# Designing a minibinder for bacterial large ribosomal subunit protein uL22

Target, uL22: MEVKAQAKYIRIAPRKTRLVVGLVRGRTVLEARKQLLVSPKLGAKAVIKVLDSAVANAQHNYKLDATALVVTKAYVDEGPKIKRFTPRAQGRATPIRHRMSHITIVVGPGMEPSPVEVKAAPKAKKPAAKKPAKAVKKTDA

Starting binder: SDEMIDRLFDKIDRLIIRIFKLIEKVKDKDKKAFEELFDLLEEVFKLLEELREIDPEDDKKFDRKLERIGERLEEIREAINEILRRQ

The two are predicted to dock like this:
Amino acid sequence: MEVKAQAKYIRIAPRKTRLVVGLVRGRTVLEARKQLLVSPKLGAKAVIKVLDSAVANAQHNYKLDATALVVTKAYVDEGPKIKRFTPRAQGRATPIRHRMSHITIVVGPGMEPSPVEVKAAPKAKKPAAKKPAKAVKKTDA
Amino acid sequence: SDEMIDRLFDKIDRLIIRIFKLIEKVKDKDKKAFEELFDLLEEVFKLLEELREIDPEDDKKFDRKLERIGERLEEIREAINEILRRQ
């Protein structure tokens, strides 16, 4: 069970944004938030907001406790580029390229996220008289 | 409500896409329209940030802010349409 949040059109270049997102990938939500709060990097505030939104979605929609959540996926897509001209005192414009990022953060339970985990025994009983061998064969899907 | 917030995010996304397409269309042909579209795009980005900052637990300001954002987005849509009629 994974819950995501996305923020589009963040006005920070994807390369810079990916550095910040890398700080949180694979960490618990609480640890990730602490890392972002102390980070001086541009974009840390935007990533915190996306992280907080993913946590809020998980709490609201699935009643999951933030202490049990891990950032399972975190990635940045390139958004459109803005070419902006800055006026100068002489009336001459200087082109400025503005790159944008779409930030996605996915959170989920930090333990085994398998929804079948427990039927105590494997599964639902798919009922297999000799289950073990079948489970082994599922590696390629 | 959460549905209103989602609708406003969708409207913002569509406006941003539309404005980018129009800027590409006019950038070498109509400098005034180009600058007007950039100003509108900046307003849409400002509204996007306002929408992201809304706190649902602030009941009095919550509804008023959503309504104001929606009205401003519609005004921006109308301004885009006016620029298009001049093209």
């Amino acid at each position: 069970m994974e819950v995501k949040a996305q923020a589009k059109y963040i006005r920070i270049a994807p390369r810079k944004t990916r550095l910040v997102v890398g700080l949180v990938r694979g960490r618990t939500v609480l640890e990730a938030r602490k890392q972002l709060l102390v980070s001086p990097k541009l974009g840390a505030k935007a990533v915190i907001k996306v992280l907080d939104s993913a946590v809020a979605n998980a709490q609201h929609n699935y009643k999951l406790d933030a202490t049990a959540l891990v950032v399972t996926k975190a990635y940045v897509d390139e958004g459109p580029k803005i070419k902006r001209f800055t006026p100068r005192a002489q009336g001459r414009a200087t082109p400025i390229r503005h790159r944008m990022s779409h930030i996605t953060i996915v959170v989920g339970p930090g333990m085994e996220p398998s929804p079948v985990e427990v039927k105590a025994a494997p599964k639902a009983k798919k009922p297999a008289a000799k289950k073990p061998a079948k489970a082994v064969k599922k590696t390629d899907a | 409500s959460d549905e209103m917030i989602d609708r406003l995010f969708d409207k913002i996304d569509r406006l941003i896409i539309r404005i980018f397409k129009l800027i590409e269309k006019v950038k070498d042909k109509d400098k005034k329209a180009f600058e007007e579209l950039f100003d509108l795009l900046e307003e849409v980005f400002k509204l996007l940030e306002e929408l992201r900052e809304i706190d649902p637990e602030d009941d009095k300001k919550f509804d008023r802010k959503l309504e104001r954002i929606g009205e401003r987005l519609e005004e921006i849509r109308e301004a885009i349409n006016e620029i298009l009629r001049r093209q």

All structures and binding changes described here are computational predictions, not experimental observations.

## Round 1

Problem: Does changing the binder's F to R at position 20 and L to Y at position 48 weaken the interaction?

Solution: Yes, the predicted interaction is far weaker. In helix 1, F20 rests on target P80, I82 and M100, while L48 in helix 2 lies against target Y9. The variant has no reliable placement, perhaps because a charge enters a nonpolar patch or a ring crowds Y9. The starting binder remains the reference, the design to build on and beat.

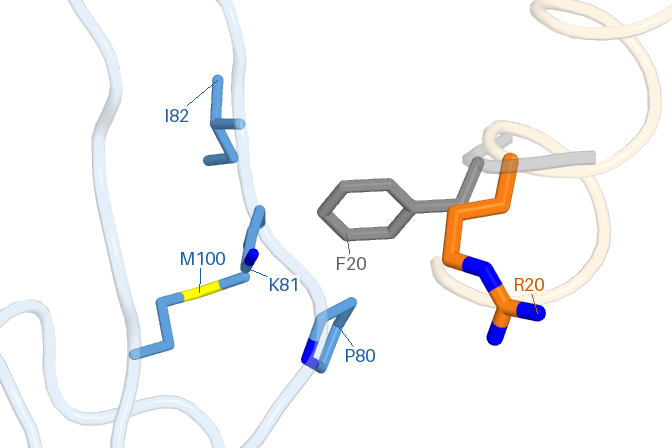
F to R at position 20, overlaid on the earlier pose near target P80, K81, I82 and M100, with the old side chain gray, the new one orange and target residues blue. Here and below, any dashes link polar atoms that lie close in one sampled model; a bond that most other predictions lack is treated as absent in the text.

## Round 2

Problem: How is binding affected by D to V at position 13 and R to Y at position 52?

Solution: Very negatively, the model predicts. D13 in helix 1 forms a salt bridge with target K8 and a hydrogen bond with target Y9. R52 in helix 2 hydrogen-bonds to that lysine's backbone. No dependable pose emerges, plausibly because these polar anchors are disrupted.

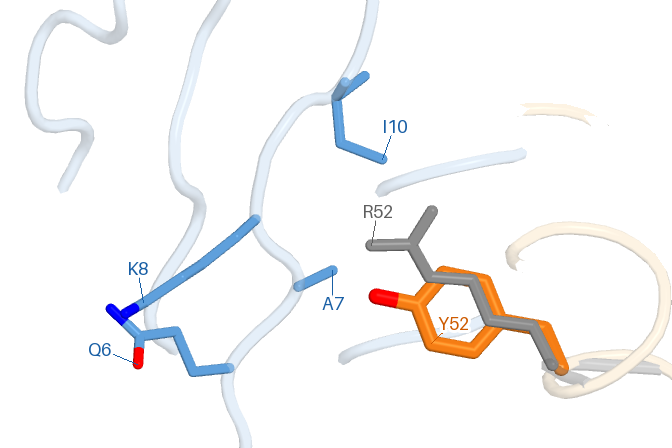
R to Y at position 52, overlaid on the earlier pose near target Q6, A7, K8 and I10.

## Round 3

Problem: With I to L at position 16 and L to H at position 41, would the binder lose grip?

Solution: Yes, its predicted grip loosens. I16 in helix 1 leans on target Y9, and L41 in helix 2 grazes target I82. The variant's placement is uncertain. Polar histidine may suit that greasy spot poorly, though either change could be responsible.

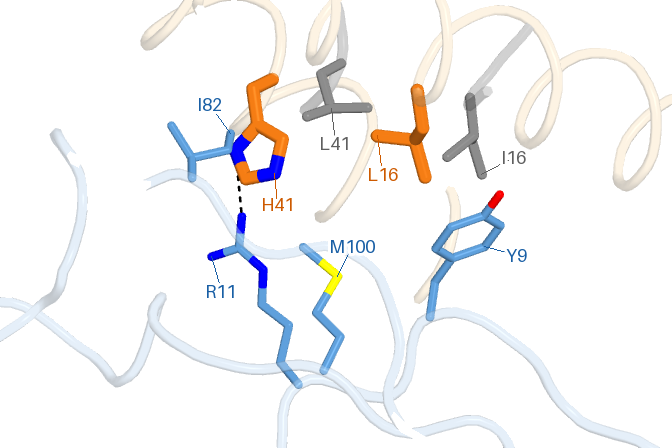
I to L at position 16 and L to H at position 41, with target Y9, R11, I82 and M100.

## Round 4

Problem: Does E to Y at position 53 weaken the interaction?

Solution: No, the modelled interaction tightens greatly. E53 in helix 2 forms a salt bridge with target K49, whereas Y53 lies against target K45 and K49 and hydrogen-bonds to the backbone of target A46. Lysines have long hydrocarbon stems, and covering them with a ring may be worth more than an exposed charge pair. The binder shifts, and its F34 stops packing against target F85. This variant becomes the reference.

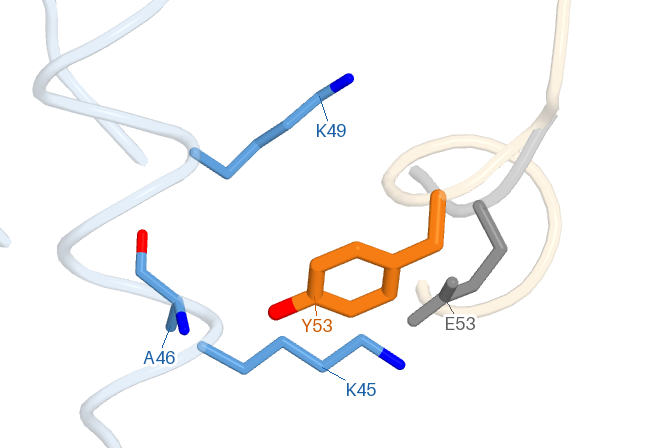
E to Y at position 53 in the new pose, with target K45, A46 and K49.

## Round 5

Problem: How is binding affected by F to Y at position 34 and Y to E at position 53?

Solution: Negatively, by prediction. Either ring at position 34, in helix 2, only skims the target. E53 regains its salt bridge with target K49 but gives up the tyrosine's contacts, and in the shifted pose binder R52 leaves target I10. Undoing the previous change probably explains the decline.

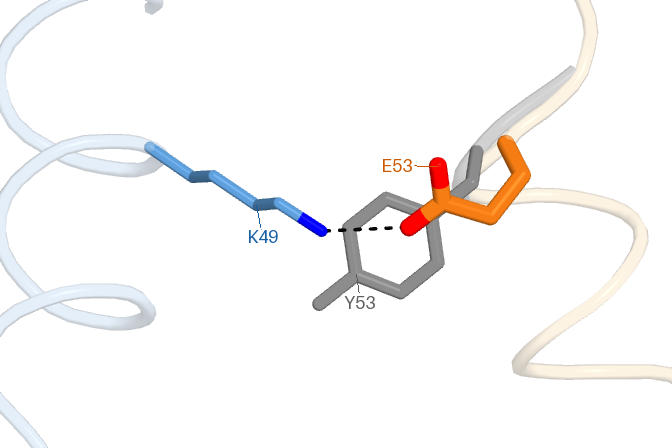
Y to E at position 53 in the new pose, with target K49.

## Round 6

Problem: Would a variant with D to I at position 2 and D to W at position 13 lose grip?

Solution: Yes, its computed grip loosens sharply, leaving no trustworthy pose. Both sites are in helix 1, but D2 has no lasting target contact. The likelier cause is bulky, neutral W13, which cannot pair with the charge of target K8.

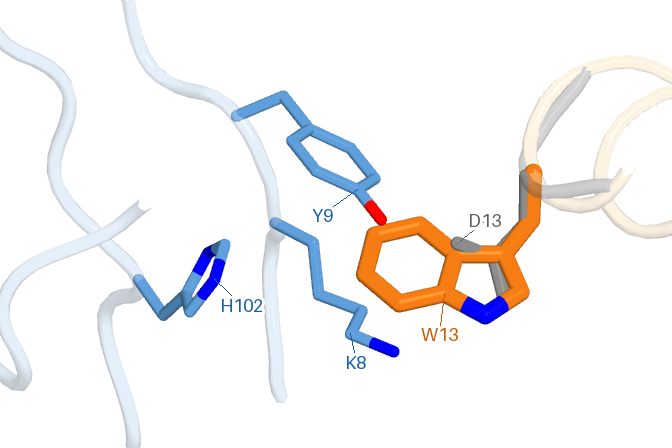
D to W at position 13, overlaid on the earlier pose near target K8, Y9 and H102.

## Round 7

Problem: Do I to L at position 5 and D to K at position 39 weaken the interaction?

Solution: Yes, severely in the prediction, and the binder cannot be placed reliably. Neither I5 in helix 1 nor D39 in helix 2 consistently touches the target, so contacts do not explain this. The added positive charge might be repelled by this basic target.

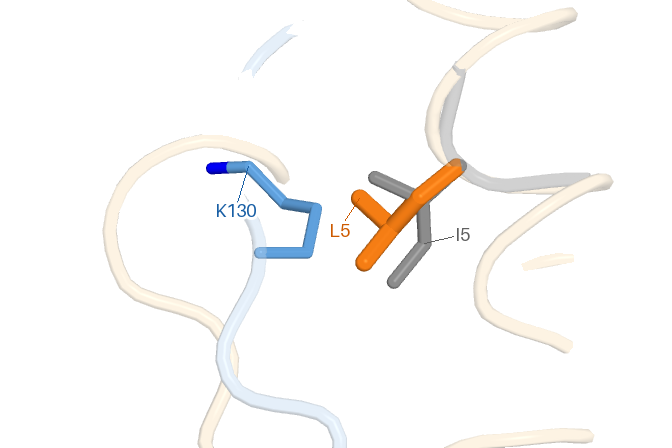
I to L at position 5, overlaid on the earlier pose with target K130.

## Round 8

Problem: How is binding affected by D to Q at position 13?

Solution: Predicted binding suffers greatly, and no convincing pose remains. This single change isolates D13, the partner of target K8 and Y9. Glutamine can still form hydrogen bonds, so aspartate's charge, its shorter reach or both appear to matter.

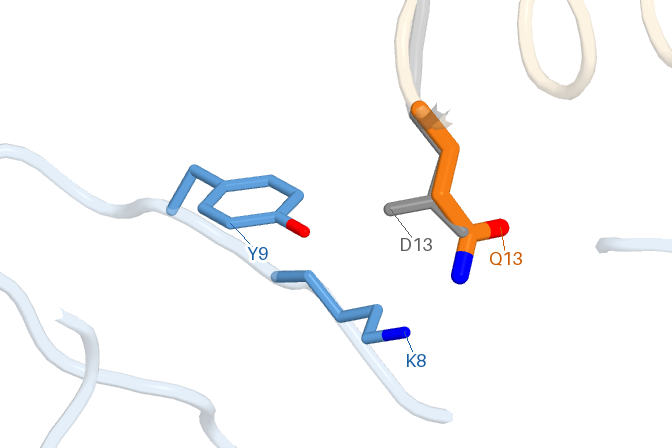
D to Q at position 13, overlaid on the earlier pose near target K8 and Y9.

## Round 9

Problem: With F to I at position 20 and Y to D at position 53, would the binder lose grip?

Solution: Yes, its grip is expected to loosen. I20 still meets target P80 and I82 but misses M100. D53 trades the tyrosine's contacts for a salt bridge with target K49, and binder R52 slips off target I10 as the pose moves. Losing either ring could contribute.

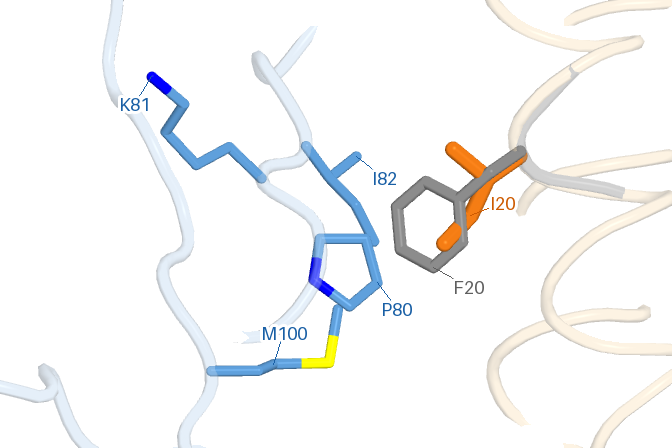
F to I at position 20 in the new pose, with target P80, K81, I82 and M100.

## Round 10

Problem: Do L to N at position 48 and R to F at position 52 weaken the interaction?

Solution: Yes, the computed interaction is much weaker. N48 replaces packing against target Y9 with hydrogen bonds to the backbone of target K8 and Y9. F52 loses arginine's hydrogen bond but touches target A7, I10, A46, K49 and V50. The binder moves, breaking the salt bridge between its E42 and target R11. The new contacts apparently cannot repay these losses.

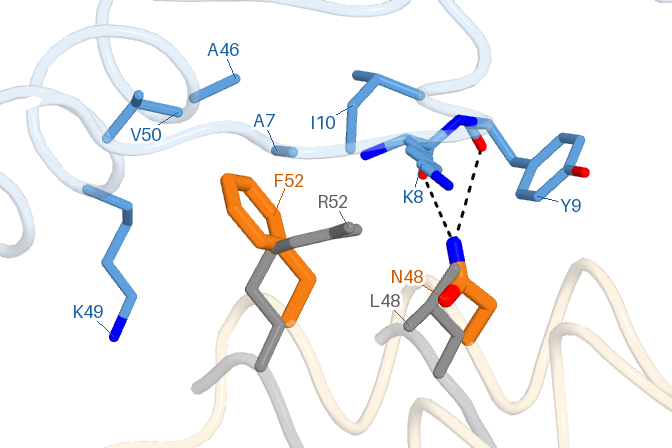
L to N at position 48 and R to F at position 52, with target A7, K8, Y9, I10, A46, K49 and V50.

## Round 11

Problem: How is binding affected by Y to K at position 53 and E to R at position 67?

Solution: Very negatively, in the model. K53 holds no stable contact, possibly because target K45 and K49 repel it, and the shifted binder's R52 loses target I10. Position 67 in helix 3 stays off the interface, although its charge reversal may add repulsion.

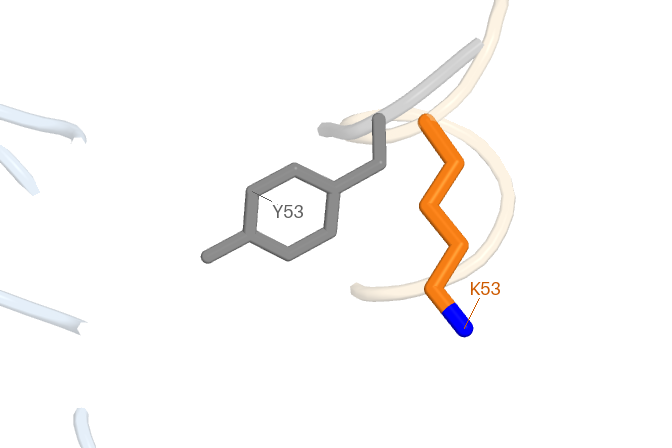
Y to K at position 53 in the new pose, with no target residue close enough to draw.

## Round 12

Problem: Would a variant with D to I at position 2 and R to K at position 52 lose grip?

Solution: Yes, its predicted grip is far looser, with no settled placement. Lysine keeps the charge but lacks arginine's broad hydrogen-bonding tip, which may be needed at the backbone of target K8. D2 has no regular partner, but its replacement cannot be ruled out as a cause.

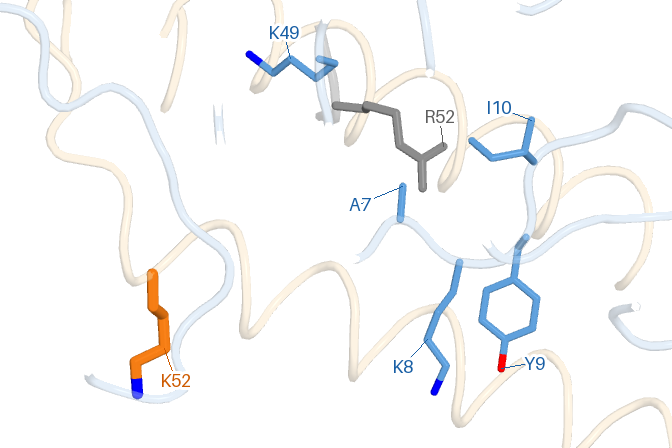
R to K at position 52, overlaid on the earlier pose near target A7, K8, Y9, I10 and K49.

## Round 13

Problem: Do L to V at position 41 and L to Y at position 48 weaken the interaction?

Solution: Yes, the modelled interaction weakens greatly, and the pose is unresolved. In the reference, L41 meets target I82 and L48 meets target Y9. Y48 also features in round 1, which suggests crowding, but in neither round does it come alone.

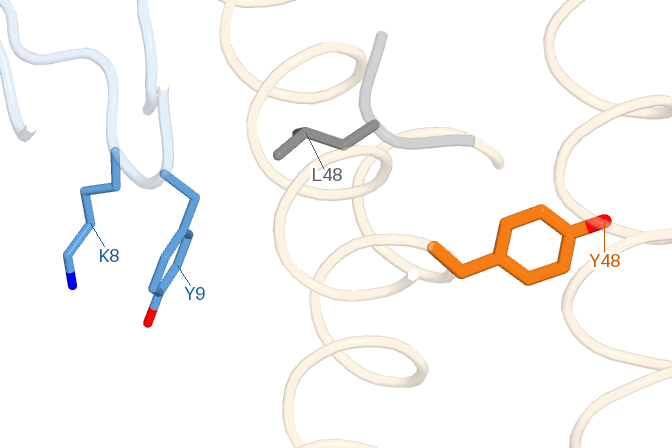
L to Y at position 48, overlaid on the earlier pose near target K8 and Y9.

## Round 14

Problem: How is binding affected by K to R at position 29 and E to M at position 35?

Solution: Positively, the model predicts. Neither R29 in a loop nor M35 in helix 2 holds a steady contact, and E35's salt bridge with target R84 disappears. Releasing it may permit the accompanying shift: binder F38 leaves target I82 and R84, binder I23 reaches target I82, and binder E24 hydrogen-bonds to the backbone of target K83. Both changes enter the reference.

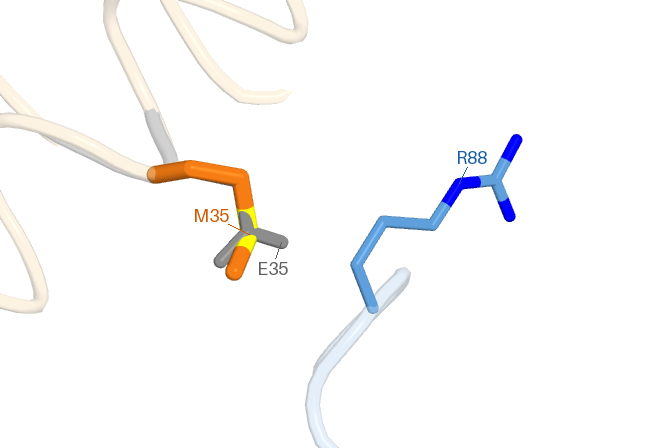
E to M at position 35 in the new pose, with target R88.

## Round 15

Problem: With I to V at position 16 and E to D at position 42, would the binder lose grip?

Solution: Yes, a much looser grip is predicted. V16 still touches target Y9, but position 42 in helix 2 switches its salt bridge from target R11 to R84. Binder F38 returns to target I82 and R84, while binder I23's packing and E24's hydrogen bond vanish. Aspartate may be too short to hold target R11 in the reference pose.

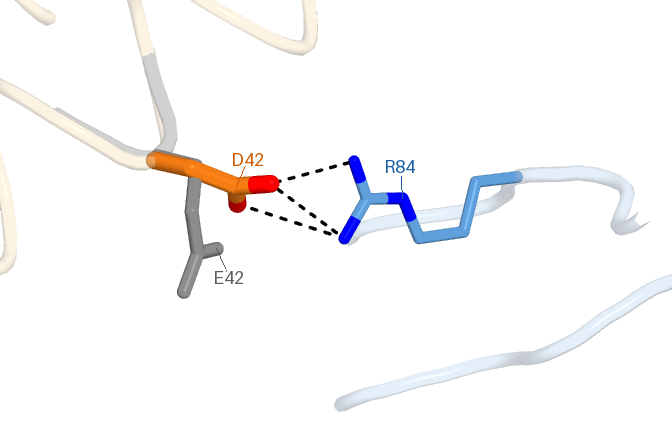
E to D at position 42 in the new pose, with target R84.

## Round 16

Problem: Do I to V at position 16 and F to L at position 38 weaken the interaction?

Solution: No, the predicted interaction tightens. V16 stays against target Y9. In helix 2, F38 presses on target P95 and I96, whereas L38 only brushes those residues and target I82 and R92. A smaller side chain may let the shifted binder settle better, though neither change is isolated. Since V16 is shared with round 15, D42 looks the likelier cause of that decline. V16 and L38 join the reference.

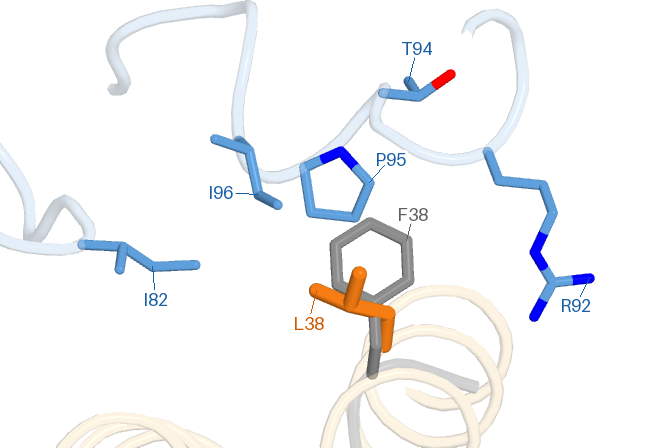
F to L at position 38, with target I82, R92, T94, P95 and I96.

## Round 17

Problem: How is binding affected by R to Q at position 52 and Y to R at position 53?

Solution: Very negatively, as computed, with no credible pose. Shorter glutamine may fail to reproduce R52's hydrogen bonds to the backbone of target K8 and A141. R53 also puts a positive charge where tyrosine lies against target K45 and K49, which could repel it.

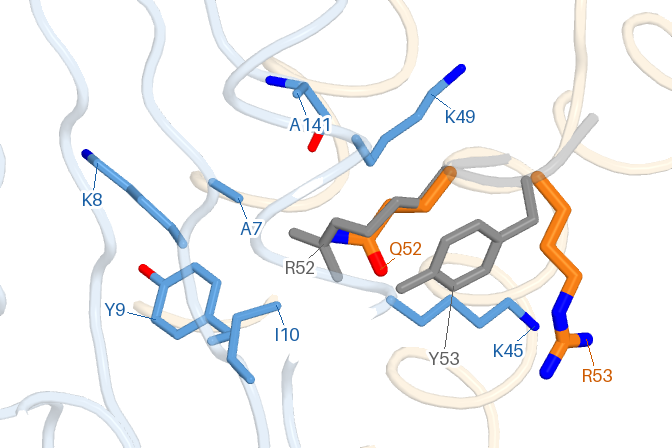
R to Q at position 52 and Y to R at position 53, overlaid on the earlier pose near target K8, I10, K45, K49 and A141.

## The final design

The best design is the reference from round 16, predicted to bind far better than the start, with a confidently modelled interface. It carries V16, R29, M35, L38 and Y53.

Final binder: SDEMIDRLFDKIDRLVIRIFKLIEKVKDRDKKAFMELLDLLEEVFKLLEELRYIDPEDDKKFDRKLERIGERLEEIREAINEILRRQ

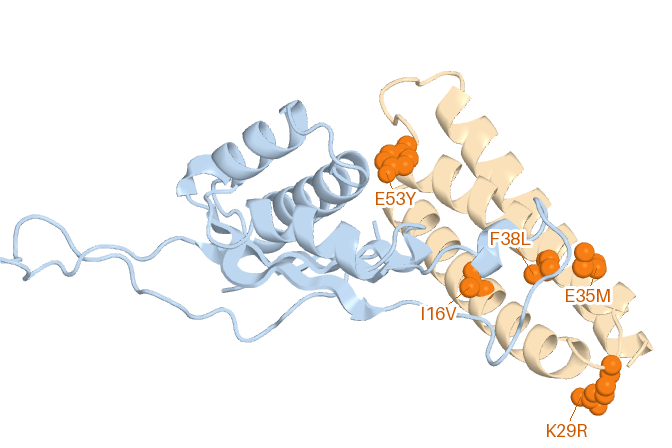
The final complex, with the target pale blue, the binder pale orange and side chains that differ from the start as orange spheres.

## What does uL22 want from a binder?

Around target K8, Y9 and I10, the predictions favor a short acid at binder position 13, aliphatic side chains at 16 and 48, and arginine at 52. Against target K45 and K49, they prefer tyrosine at 53 to a charged residue. Only the preferences at 13 and 53 rest on single changes.

The favored design also covers the target's P80, I82, P95 and M100 with its nonpolar F20, I23, F34, L41 and F45, and has leucine rather than a ring at 38. Its acids E42 and D39 pair with target R11 and R92 respectively, while its E24 and K27 hydrogen-bond to the backbone of target K83.

The predictions argue against replacing binder D13 or R52. More tentatively, they discourage adding positive charge, shortening E42, or putting tyrosine or asparagine at 48. Extra contacts are no guarantee: a new salt bridge or wider packing can accompany weaker predicted binding when the binder shifts off its other anchors.